# Reading a Nanobody Interface on a DUF503 Protein

## The starting design and how it sits

The target is a DUF503 domain-containing protein from Oceanospirillales, and the binder is a nanobody of 123 residues. Structures and outcomes alike are computed by a structure prediction model; no assay has measured them, and whether any design really binds is unknown.

Target sequence: MTPTQHPNTSALLIVEFRLRLDGSQTTTERTQRLAPLLRHWGKLPHIAINETSAGLDTERAHCTIVILNNDAGAARKNADDILAWSERNLNAWIEDFQISTQ

Starting nanobody: QVQLVETGGGLVQAGGSLRLSCVASGGTSSILAMGWFRQAPGKERDFVAGIYWSDGRTYYQDSVKGRFTISRDNAKNTVYLQMNSLKPEDTAVYYCKAVLLPYFSSEDDFQVWGRGTLVTVSS

Predicted starting complex, target first:
Amino acid sequence: MTPTQHPNTSALLIVEFRLRLDGSQTTTERTQRLAPLLRHWGKLPHIAINETSAGLDTERAHCTIVILNNDAGAARKNADDILAWSERNLNAWIEDFQISTQ
Amino acid sequence: QVQLVETGGGLVQAGGSLRLSCVASGGTSSILAMGWFRQAPGKERDFVAGIYWSDGRTYYQDSVKGRFTISRDNAKNTVYLQMNSLKPEDTAVYYCKAVLLPYFSSEDDFQVWGRGTLVTVSS
Repeated sequence: MTPTQHPNTSALLIVEFRLRLDGSQTTTERTQRLAPLLRHWGKLPHIAINETSAGLDTERAHCTIVILNNDAGAARKNADDILAWSERNLNAWIEDFQISTQ
Repeated sequence: QVQLVETGGGLVQAGGSLRLSCVASGGTSSILAMGWFRQAPGKERDFVAGIYWSDGRTYYQDSVKGRFTISRDNAKNTVYLQMNSLKPEDTAVYYCKAVLLPYFSSEDDFQVWGRGTLVTVSS
């Protein structure tokens, strides 16, 4: 398998990450259910992550993740790692995942 | 690219049952998760059920809990949706979806959709 080729520049990925949080009853609980994700990944220098959930649906959460790395393959590997970590470590369903470049 | 083909849709009376199948082919080792969505006439496509490929954990929309069961057969790269106690409001085109790991995908599209299969529940 070959990662997508990019010009001779740094890779910037914007990841829109939508989760379904079974049993979440408040917007505070929705935010709390995401805290491990934000703490684990938000401390890394290549990654900025924030909850961007809108509205009152307590069972749907949204995160925006920005990954800056020196090549596209490395940036996509970061996205893979976040998805795999989320699967293992969050009690949540990954409902939607979108990547935007530059 | 991974391809998804749904089968099993049809016409059924309220209270009846149907089993949908979705066969995945292509680069299936990149699949993180698979699931079912449905689109009723005039409505947006909405989540029904999902299953993680690695350990088989399942998730359901509240309106289908206890009536629908998602399952998979690893050997056949197939996901099933057993739909019991069907109601007219379950009428929709049902779509299979796969979420792919970005690093191993040969394309920039990390979500794959099937063509859909129509389920009609008559009262």

Residues are numbered sequentially along each chain, not by an antibody scheme.

In the modelled complex, the nanobody sits across a helix of the target (Gly73 to Arg88) and a neighbouring strand (Trp93 to Ile99). CDR2 covers the end of the helix and the start of the strand: the binder's Tyr52 lies against the target's Glu87, Trp93 and Ile94, and its Tyr59 against Ala92 and Trp93. CDR3 reaches along the helix, with the binder's Pro102 among the target's Ala79, Leu83, Phe97 and Ile99, and its Tyr103 over Arg76, Lys77 and Asp80. CDR1 adds Leu32, which touches the target's Leu83. Around this core, the binder's Lys65 pairs with the target's Asp22, and its Asp108 with the target's Arg76.

Each design below changes the incumbent, meaning the best design so far. The starting nanobody is the first incumbent.

## Tyr59Asp

Position 59 is at the end of CDR2. What happens when its large aromatic side chain becomes a small, negatively charged one?

The mutation is predicted to be severely damaging, so the incumbent stays. Tyr59 packs on the target's Ala92 and Trp93 and hydrogen-bonds to Asn91 and to the backbone of Ala92. With Asp59, the model finds no placement it trusts, so there are no new contacts to compare. A likely reason is that aspartate has no aromatic surface to lay against Trp93.

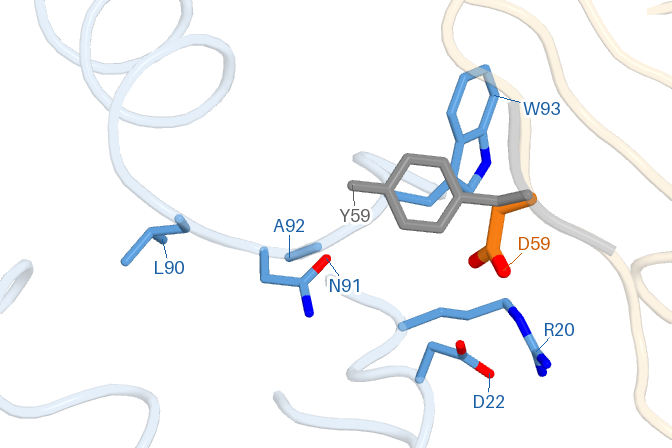
Tyr59Asp in close-up, with the old side chain in gray, the new one in orange and the target's residues, including Asp22, Ala92 and Trp93, in blue. In every panel, a dashed line is a polar contact in that particular model; a bond that most other predictions lack is treated as absent in the text.

## Ser54Asn and Arg57Thr

Both residues are in CDR2. Can the loop take a larger polar side chain at 54 while losing the long, charged one at 57?

Together, the two mutations are predicted to impair binding severely, and the incumbent is kept. Before the change, the side chains of Ser54 and Arg57 both hydrogen-bond to the target's Glu87, Arg57 doing so through that residue's backbone. Afterwards the predicted pose is unreliable. Threonine is too short to reach as far as arginine, which may contribute, but this design cannot say which mutation does the harm.

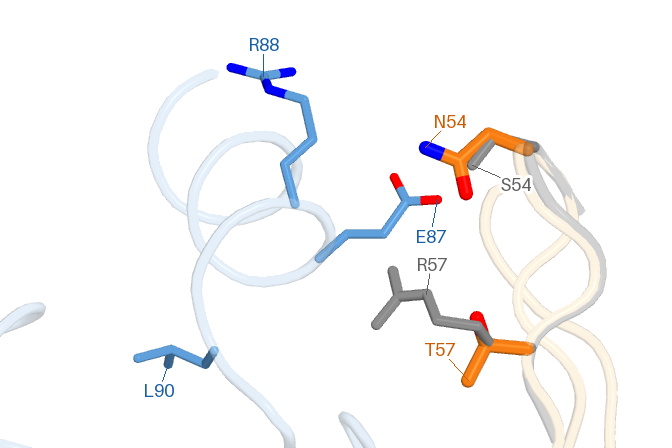
Arg57Thr and Ser54Asn laid onto the earlier design's pose, near the target's Glu87, Arg88 and Leu90.

## Tyr103Val

Tyr103 is in the middle of CDR3. Would a smaller, purely greasy side chain serve as well?

It is predicted not to: binding is severely impaired, and the incumbent stands. Tyr103 packs on the target's Pro3, Gly73, Arg76, Lys77 and Asp80, and its backbone hydrogen-bonds to Asp80. Valine leaves the model without a dependable pose. It offers far less surface than tyrosine and no ring, a plausible reason for the loss beside such long, polar neighbours.

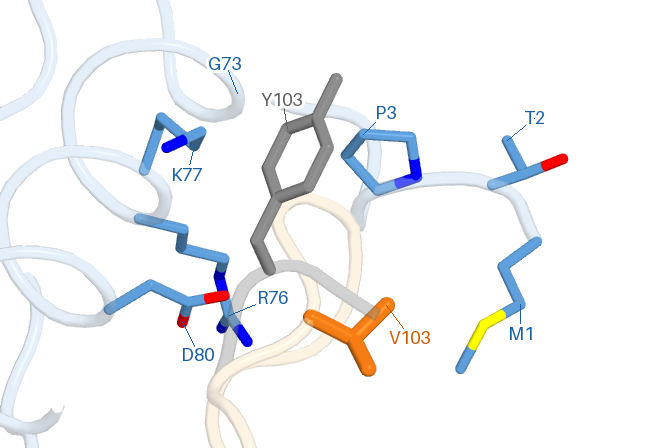
Tyr103Val laid onto the earlier design's pose, near the target's Gly73, Arg76, Lys77 and Asp80.

## Pro102Thr

Next door, Pro102 can be exchanged for threonine, which is similar in size but carries a hydroxyl group. Does the polarity matter?

The mutation is predicted to be damaging, though less drastically than those above, and the incumbent remains. Pro102 nestles against the target's Ala79, Leu83, Phe97 and Ile99, while Thr102 only grazes Ile99. The whole pose shifts, and the binder's Ser54 and Tyr59 lose their hydrogen bonds to the target's Glu87 and Asn91. A polar group probably fits poorly among those hydrophobic side chains.

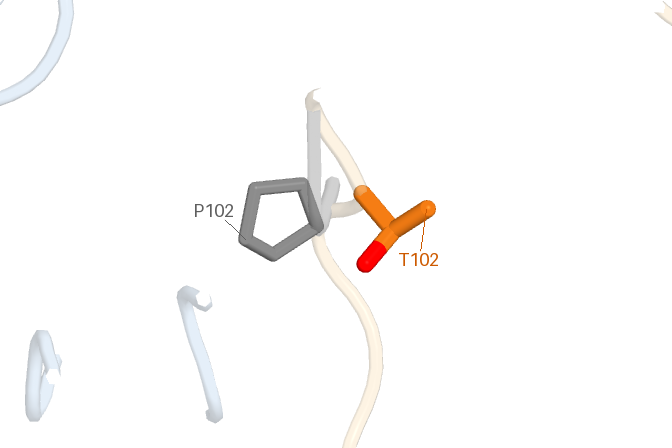
Pro102Thr in close-up, with the old binder laid onto the new pose and no target residue close enough to be drawn.

## Leu32Val

Leu32 is the CDR1 contact. What does trimming it to valine, which is still hydrophobic, do?

Binding is predicted to be severely impaired, and the incumbent holds. Leu32 packs on the target's Leu83, and with Val32 the model gives no trustworthy pose. Valine is shorter and may not fill the same space, yet one lost contact hardly accounts for so large an effect.

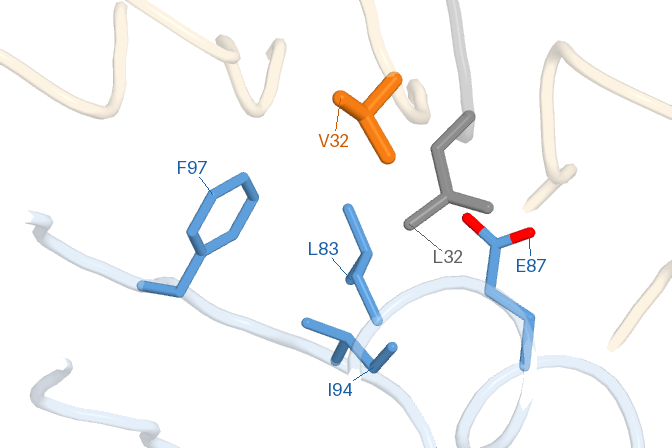
Leu32Val in close-up, with the target's Leu83, Glu87, Ile94 and Phe97.

## Asp55Ser and Phe104Met

One mutation removes a negative charge from CDR2; the other swaps an aromatic side chain in CDR3 for a flexible one. How does the pair fare?

It is predicted to be advantageous, and this design becomes the incumbent. Asp55 sits close to the target's Glu87, which carries the same charge; Ser55 instead hydrogen-bonds to Glu87 through both its backbone and its side chain. Phe104 gives up its packing on the target's Met1, and Met104 only skims Asp80. Relief of the charge clash is a reasonable explanation, but the two mutations arrive together and their shares cannot be separated.

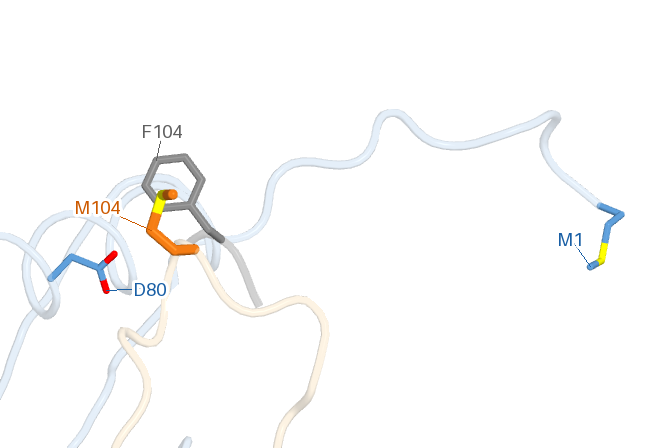
Phe104Met in close-up, with the target's Met1 and Asp80.

## Val99Leu

Val99 is in CDR3, facing the target's strand. Does a slightly larger hydrophobic side chain help here?

Yes, this mutation is predicted to improve binding, and it is carried forward. Val99 packs on the target's Phe97 alone, whereas Leu99 touches both Phe97 and Ile94. The extra hydrophobic contact is the likely source of the gain, although the binder's Phe37 loses its packing on Trp93 and Tyr59 its packing on Ala92.

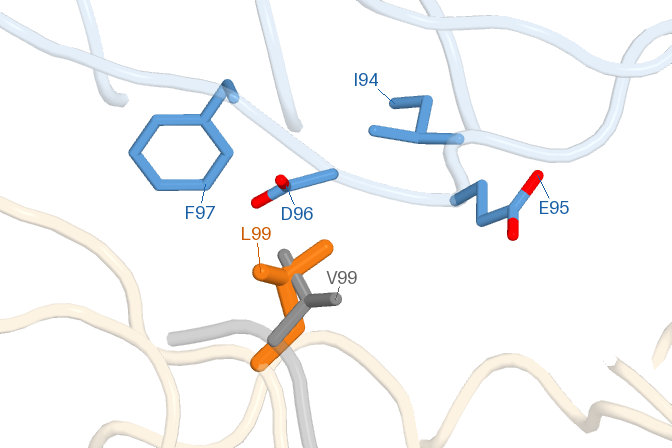
Val99Leu in close-up, with the target's Ile94, Glu95, Asp96 and Phe97.

## Leu101Ala

Leu101 is also in CDR3, over the helix. Can it be cut back to alanine?

The mutation is predicted to be damaging, and the incumbent is unchanged. Leu101 packs on the target's Asp80 and Leu83; Ala101 has only a faint contact with Asp80. The neighbouring Met104 also loses its backbone hydrogen bond to Asp80. Alanine's small side chain probably leaves hydrophobic surface on Leu83 uncovered.

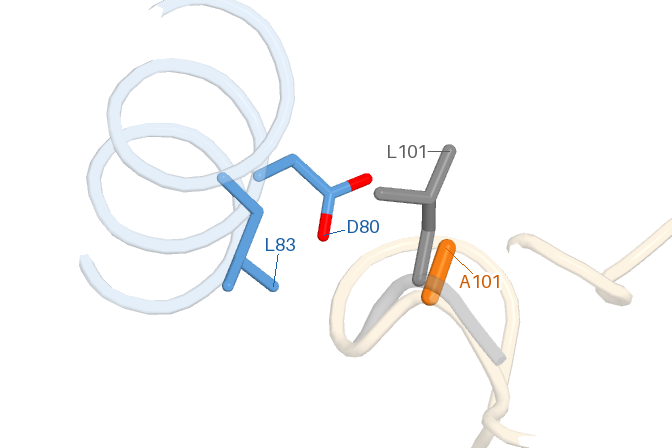
Leu101Ala in close-up, with the target's Asp80 and Leu83.

## Ser54Thr

Position 54 in CDR2 returns, this time alone. What does one added methyl group do?

It is predicted to be tolerated, with no real change, so the incumbent stays. In the current pose Ser54 hardly meets the target's Glu87, while Thr54 makes a backbone hydrogen bond to it. The binder's Tyr59 also moves, trading the target's Arg20 and Asp22 for Ala92. These contacts do not add up to a predicted benefit.

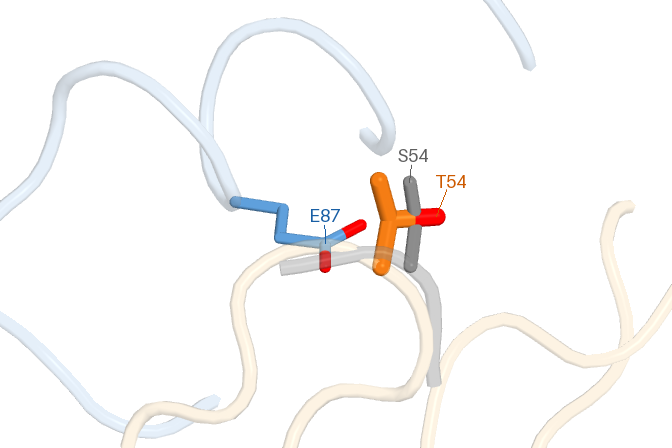
Ser54Thr in close-up, with the target's Glu87.

## Gly50Ala

Gly50, at the start of CDR2, has no side chain. Is there room for the smallest one?

This mutation is predicted to impair binding severely, and the incumbent stays. Gly50 lies just beside the target's Trp93, and Ala50 packs on it. On paper that is a gain, so the listed contacts do not explain the result. Perhaps even a methyl group is too bulky at this spot.

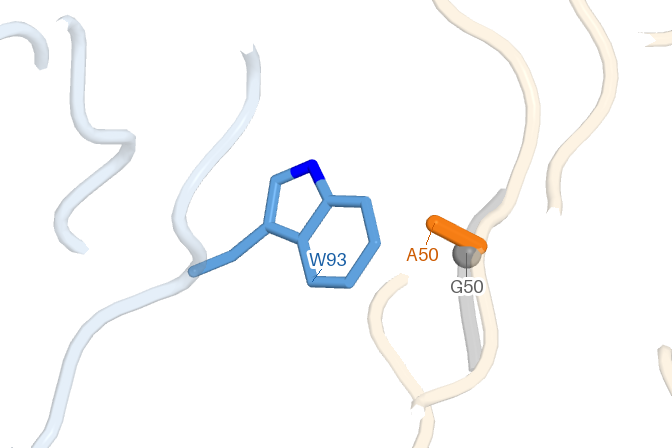
Gly50Ala in close-up, with the target's Trp93.

## Tyr52Lys and Tyr59Ser

Here two CDR2 tyrosines go at once, one to a long, positively charged side chain and one to a small polar one. Can hydrogen bonds replace the rings?

The pair is predicted to be severely damaging, and the incumbent survives. Lys52 still packs on the target's Glu87 and Trp93 and bonds to the backbone of Glu87, Leu90 and Ala92, but no longer reaches Ile94. Ser59 bonds to the target's Arg20 and Asp22 but covers less than Tyr59 did. The binder's Leu32 and Phe47 also lose their packing on Leu83 and Trp93. Lost hydrophobic and aromatic contact may outweigh the new polar bonds, though the two mutations cannot be judged apart.

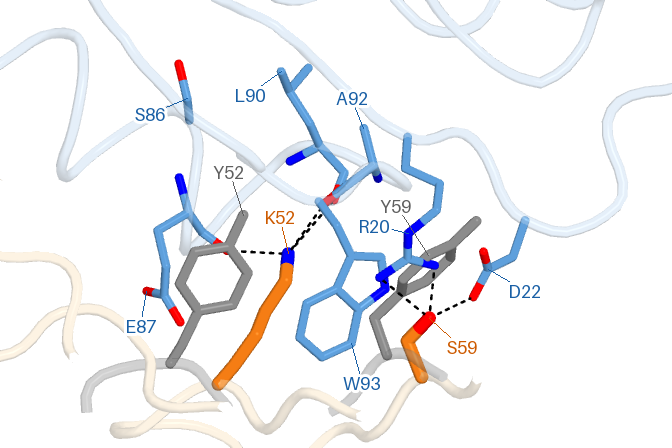
Tyr52Lys and Tyr59Ser in close-up, with target residues including Arg20, Asp22, Glu87 and Trp93.

## Ser54Gly

If position 54 loses its side chain altogether, does the interface notice?

Hardly: the mutation is predicted to be neutral, and the incumbent stays. Both Ser54 and Gly54 make only slight contact with the target's Glu87, so there is little to lose. Tyr59 again swaps Arg20 and Asp22 for Ala92.

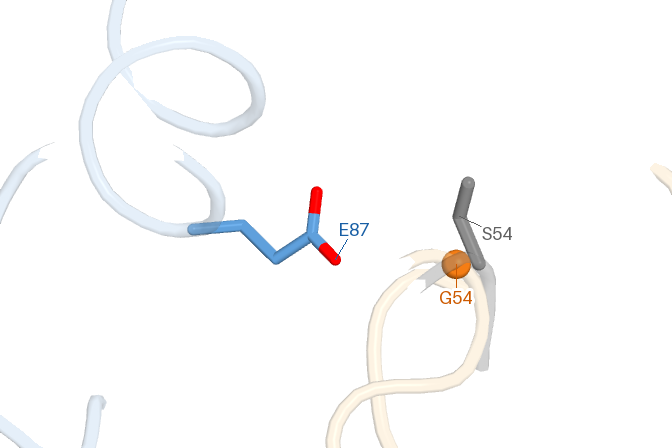
Ser54Gly in close-up, with the target's Glu87.

## Ser106Asp

Ser106 is in CDR3, near the target's Arg76. Does a negative charge there find its opposite?

The mutation is predicted to make no clear difference, and the incumbent is retained. Asp106 comes no closer to Arg76 than Ser106 did, and no salt bridge forms. Opposite charges help little unless they meet, which probably explains the flat result.

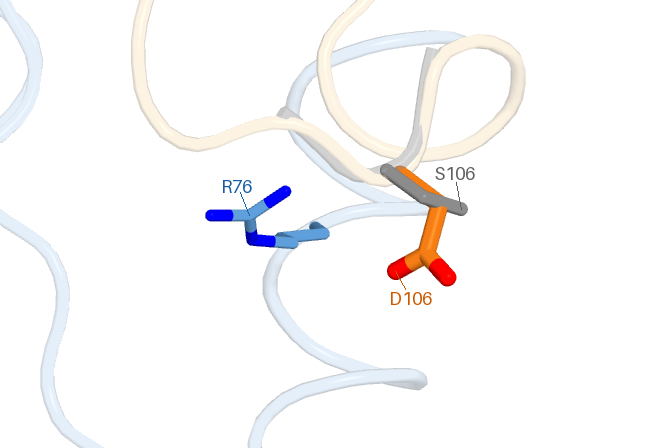
Ser106Asp in close-up, with the target's Arg76.

## Tyr52Asn

Tyr52 is at the centre of CDR2. What if a compact amide replaces its ring?

The change is predicted to be advantageous, and Asn52 joins the incumbent. Tyr52 packs on the target's Glu87, Trp93 and Ile94 and bonds to the backbone of Ala92 and Ile94. Asn52 gives up the packing on Ile94, keeps both bonds and adds one to the backbone of Glu87. Nearby, the binder's Trp53 gains a backbone hydrogen bond to Glu87. A small polar side chain seems to suit this stretch of exposed target backbone.

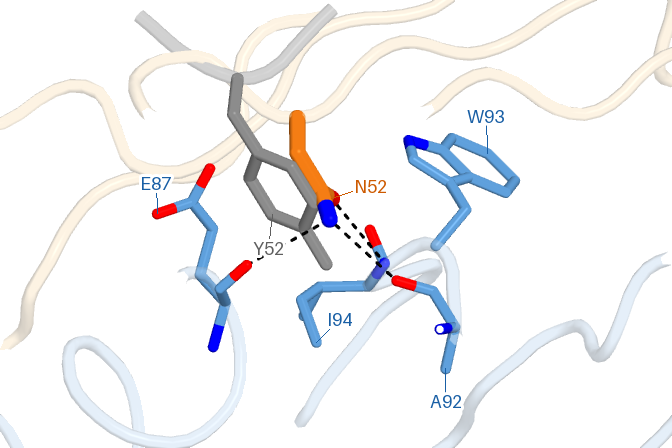
Tyr52Asn in close-up, with the target's Glu87, Ala92, Trp93 and Ile94.

## Gly50Ser and Tyr103Asp

This design puts a small polar side chain at 50 and a negative charge at 103. Does either loop cope?

The pair is predicted to impair binding severely, leaving the incumbent in place. Gly50 barely meets the target's Trp93, while Tyr103 packs on Gly73, Arg76, Lys77 and Asp80. The new pose cannot be relied on. Asp103 would bring a negative charge towards Asp80 and lose the ring, a possible cause, but the mutations are not separated.

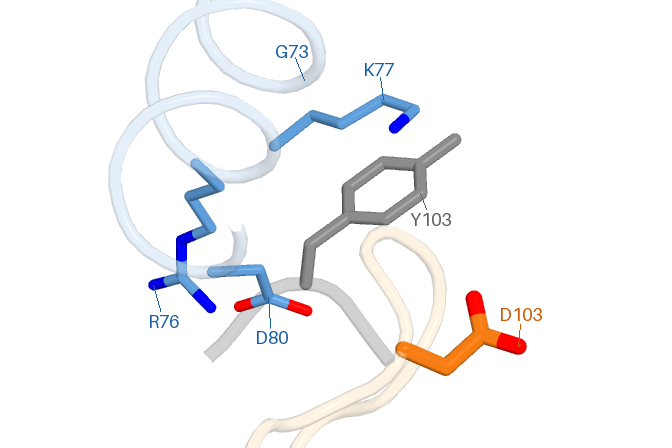
Tyr103Asp laid onto the earlier design's pose, near the target's Gly73, Arg76, Lys77 and Asp80.

## Asn52Tyr and Glu107Ser

Tyrosine returns to position 52, while Glu107 in CDR3 loses its charge. Is the older residue better in this setting?

The two mutations are predicted to be damaging together, and the incumbent stays. Tyr52 regains packing on the target's Ile94 but loses the bond to the backbone of Glu87, and Trp53 loses its bond there too. Ser107 no longer makes the backbone hydrogen bond to Arg76 that Glu107 has. The result agrees with the earlier preference for Asn52, but Glu107Ser may contribute.

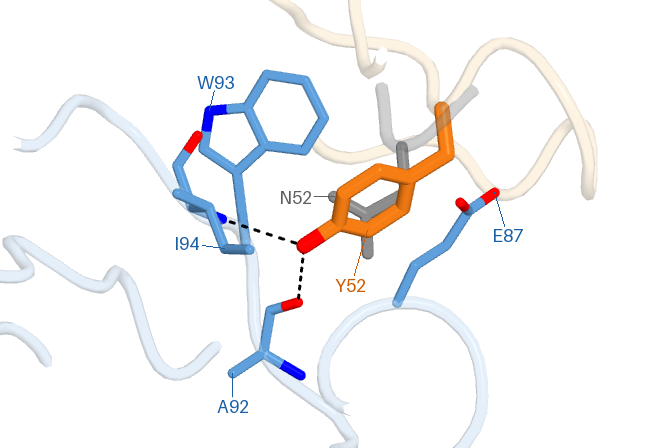
Asn52Tyr in close-up, with the target's Glu87, Ala92, Trp93 and Ile94.

## The best design

The overall best is the incumbent carrying Asp55Ser, Phe104Met, Val99Leu and Tyr52Asn. It is predicted to be a large improvement on the starting nanobody, and the model is confident in its interface.

Final nanobody: QVQLVETGGGLVQAGGSLRLSCVASGGTSSILAMGWFRQAPGKERDFVAGINWSSGRTYYQDSVKGRFTISRDNAKNTVYLQMNSLKPEDTAVYYCKALLLPYMSSEDDFQVWGRGTLVTVSS

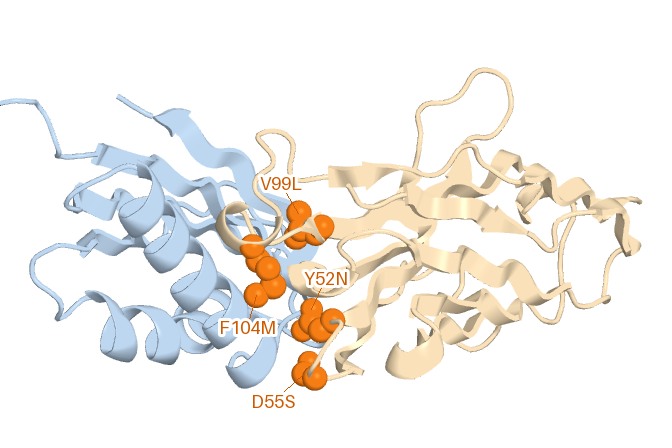
The whole final complex, with the target in pale blue, the binder in pale orange and the side chains that differ from the start as orange spheres.

## What this target wants from a binder

The predictions favor a hydrophobic core set between the target's helix and strand. Binder positions 32, 99, 101 and 102 carry it: leucine at the first three and proline at 102, facing the target's Leu83, Ile94, Phe97 and Ile99. Trimming 32 or 101, or making 102 polar, is predicted to cost binding, while enlarging 99 from valine to leucine helps.

Tyrosine is favored at 59 and 103. At 59 it covers the target's Trp93 and nearby residues, and its small shifts between Arg20, Asp22 and Ala92 seem to matter little. At 103 it lies over Arg76, Lys77 and Asp80, and valine alone is already severely damaging.

Around the target's Glu87, small polar side chains look best. Asparagine at 52 is preferred to tyrosine, and serine at 55 appears better than aspartate, although that change came with Phe104Met. Position 54 is forgiving: threonine and glycine do about as well as serine. Arg57 is best kept, since its only replacement failed, though alongside another mutation.

What to avoid is any side chain at 50, where alanine alone is severely damaging, and negative charge beside the target's own acidic residues. Adding charge near an opposite one, as at 106, promises nothing unless the two actually meet.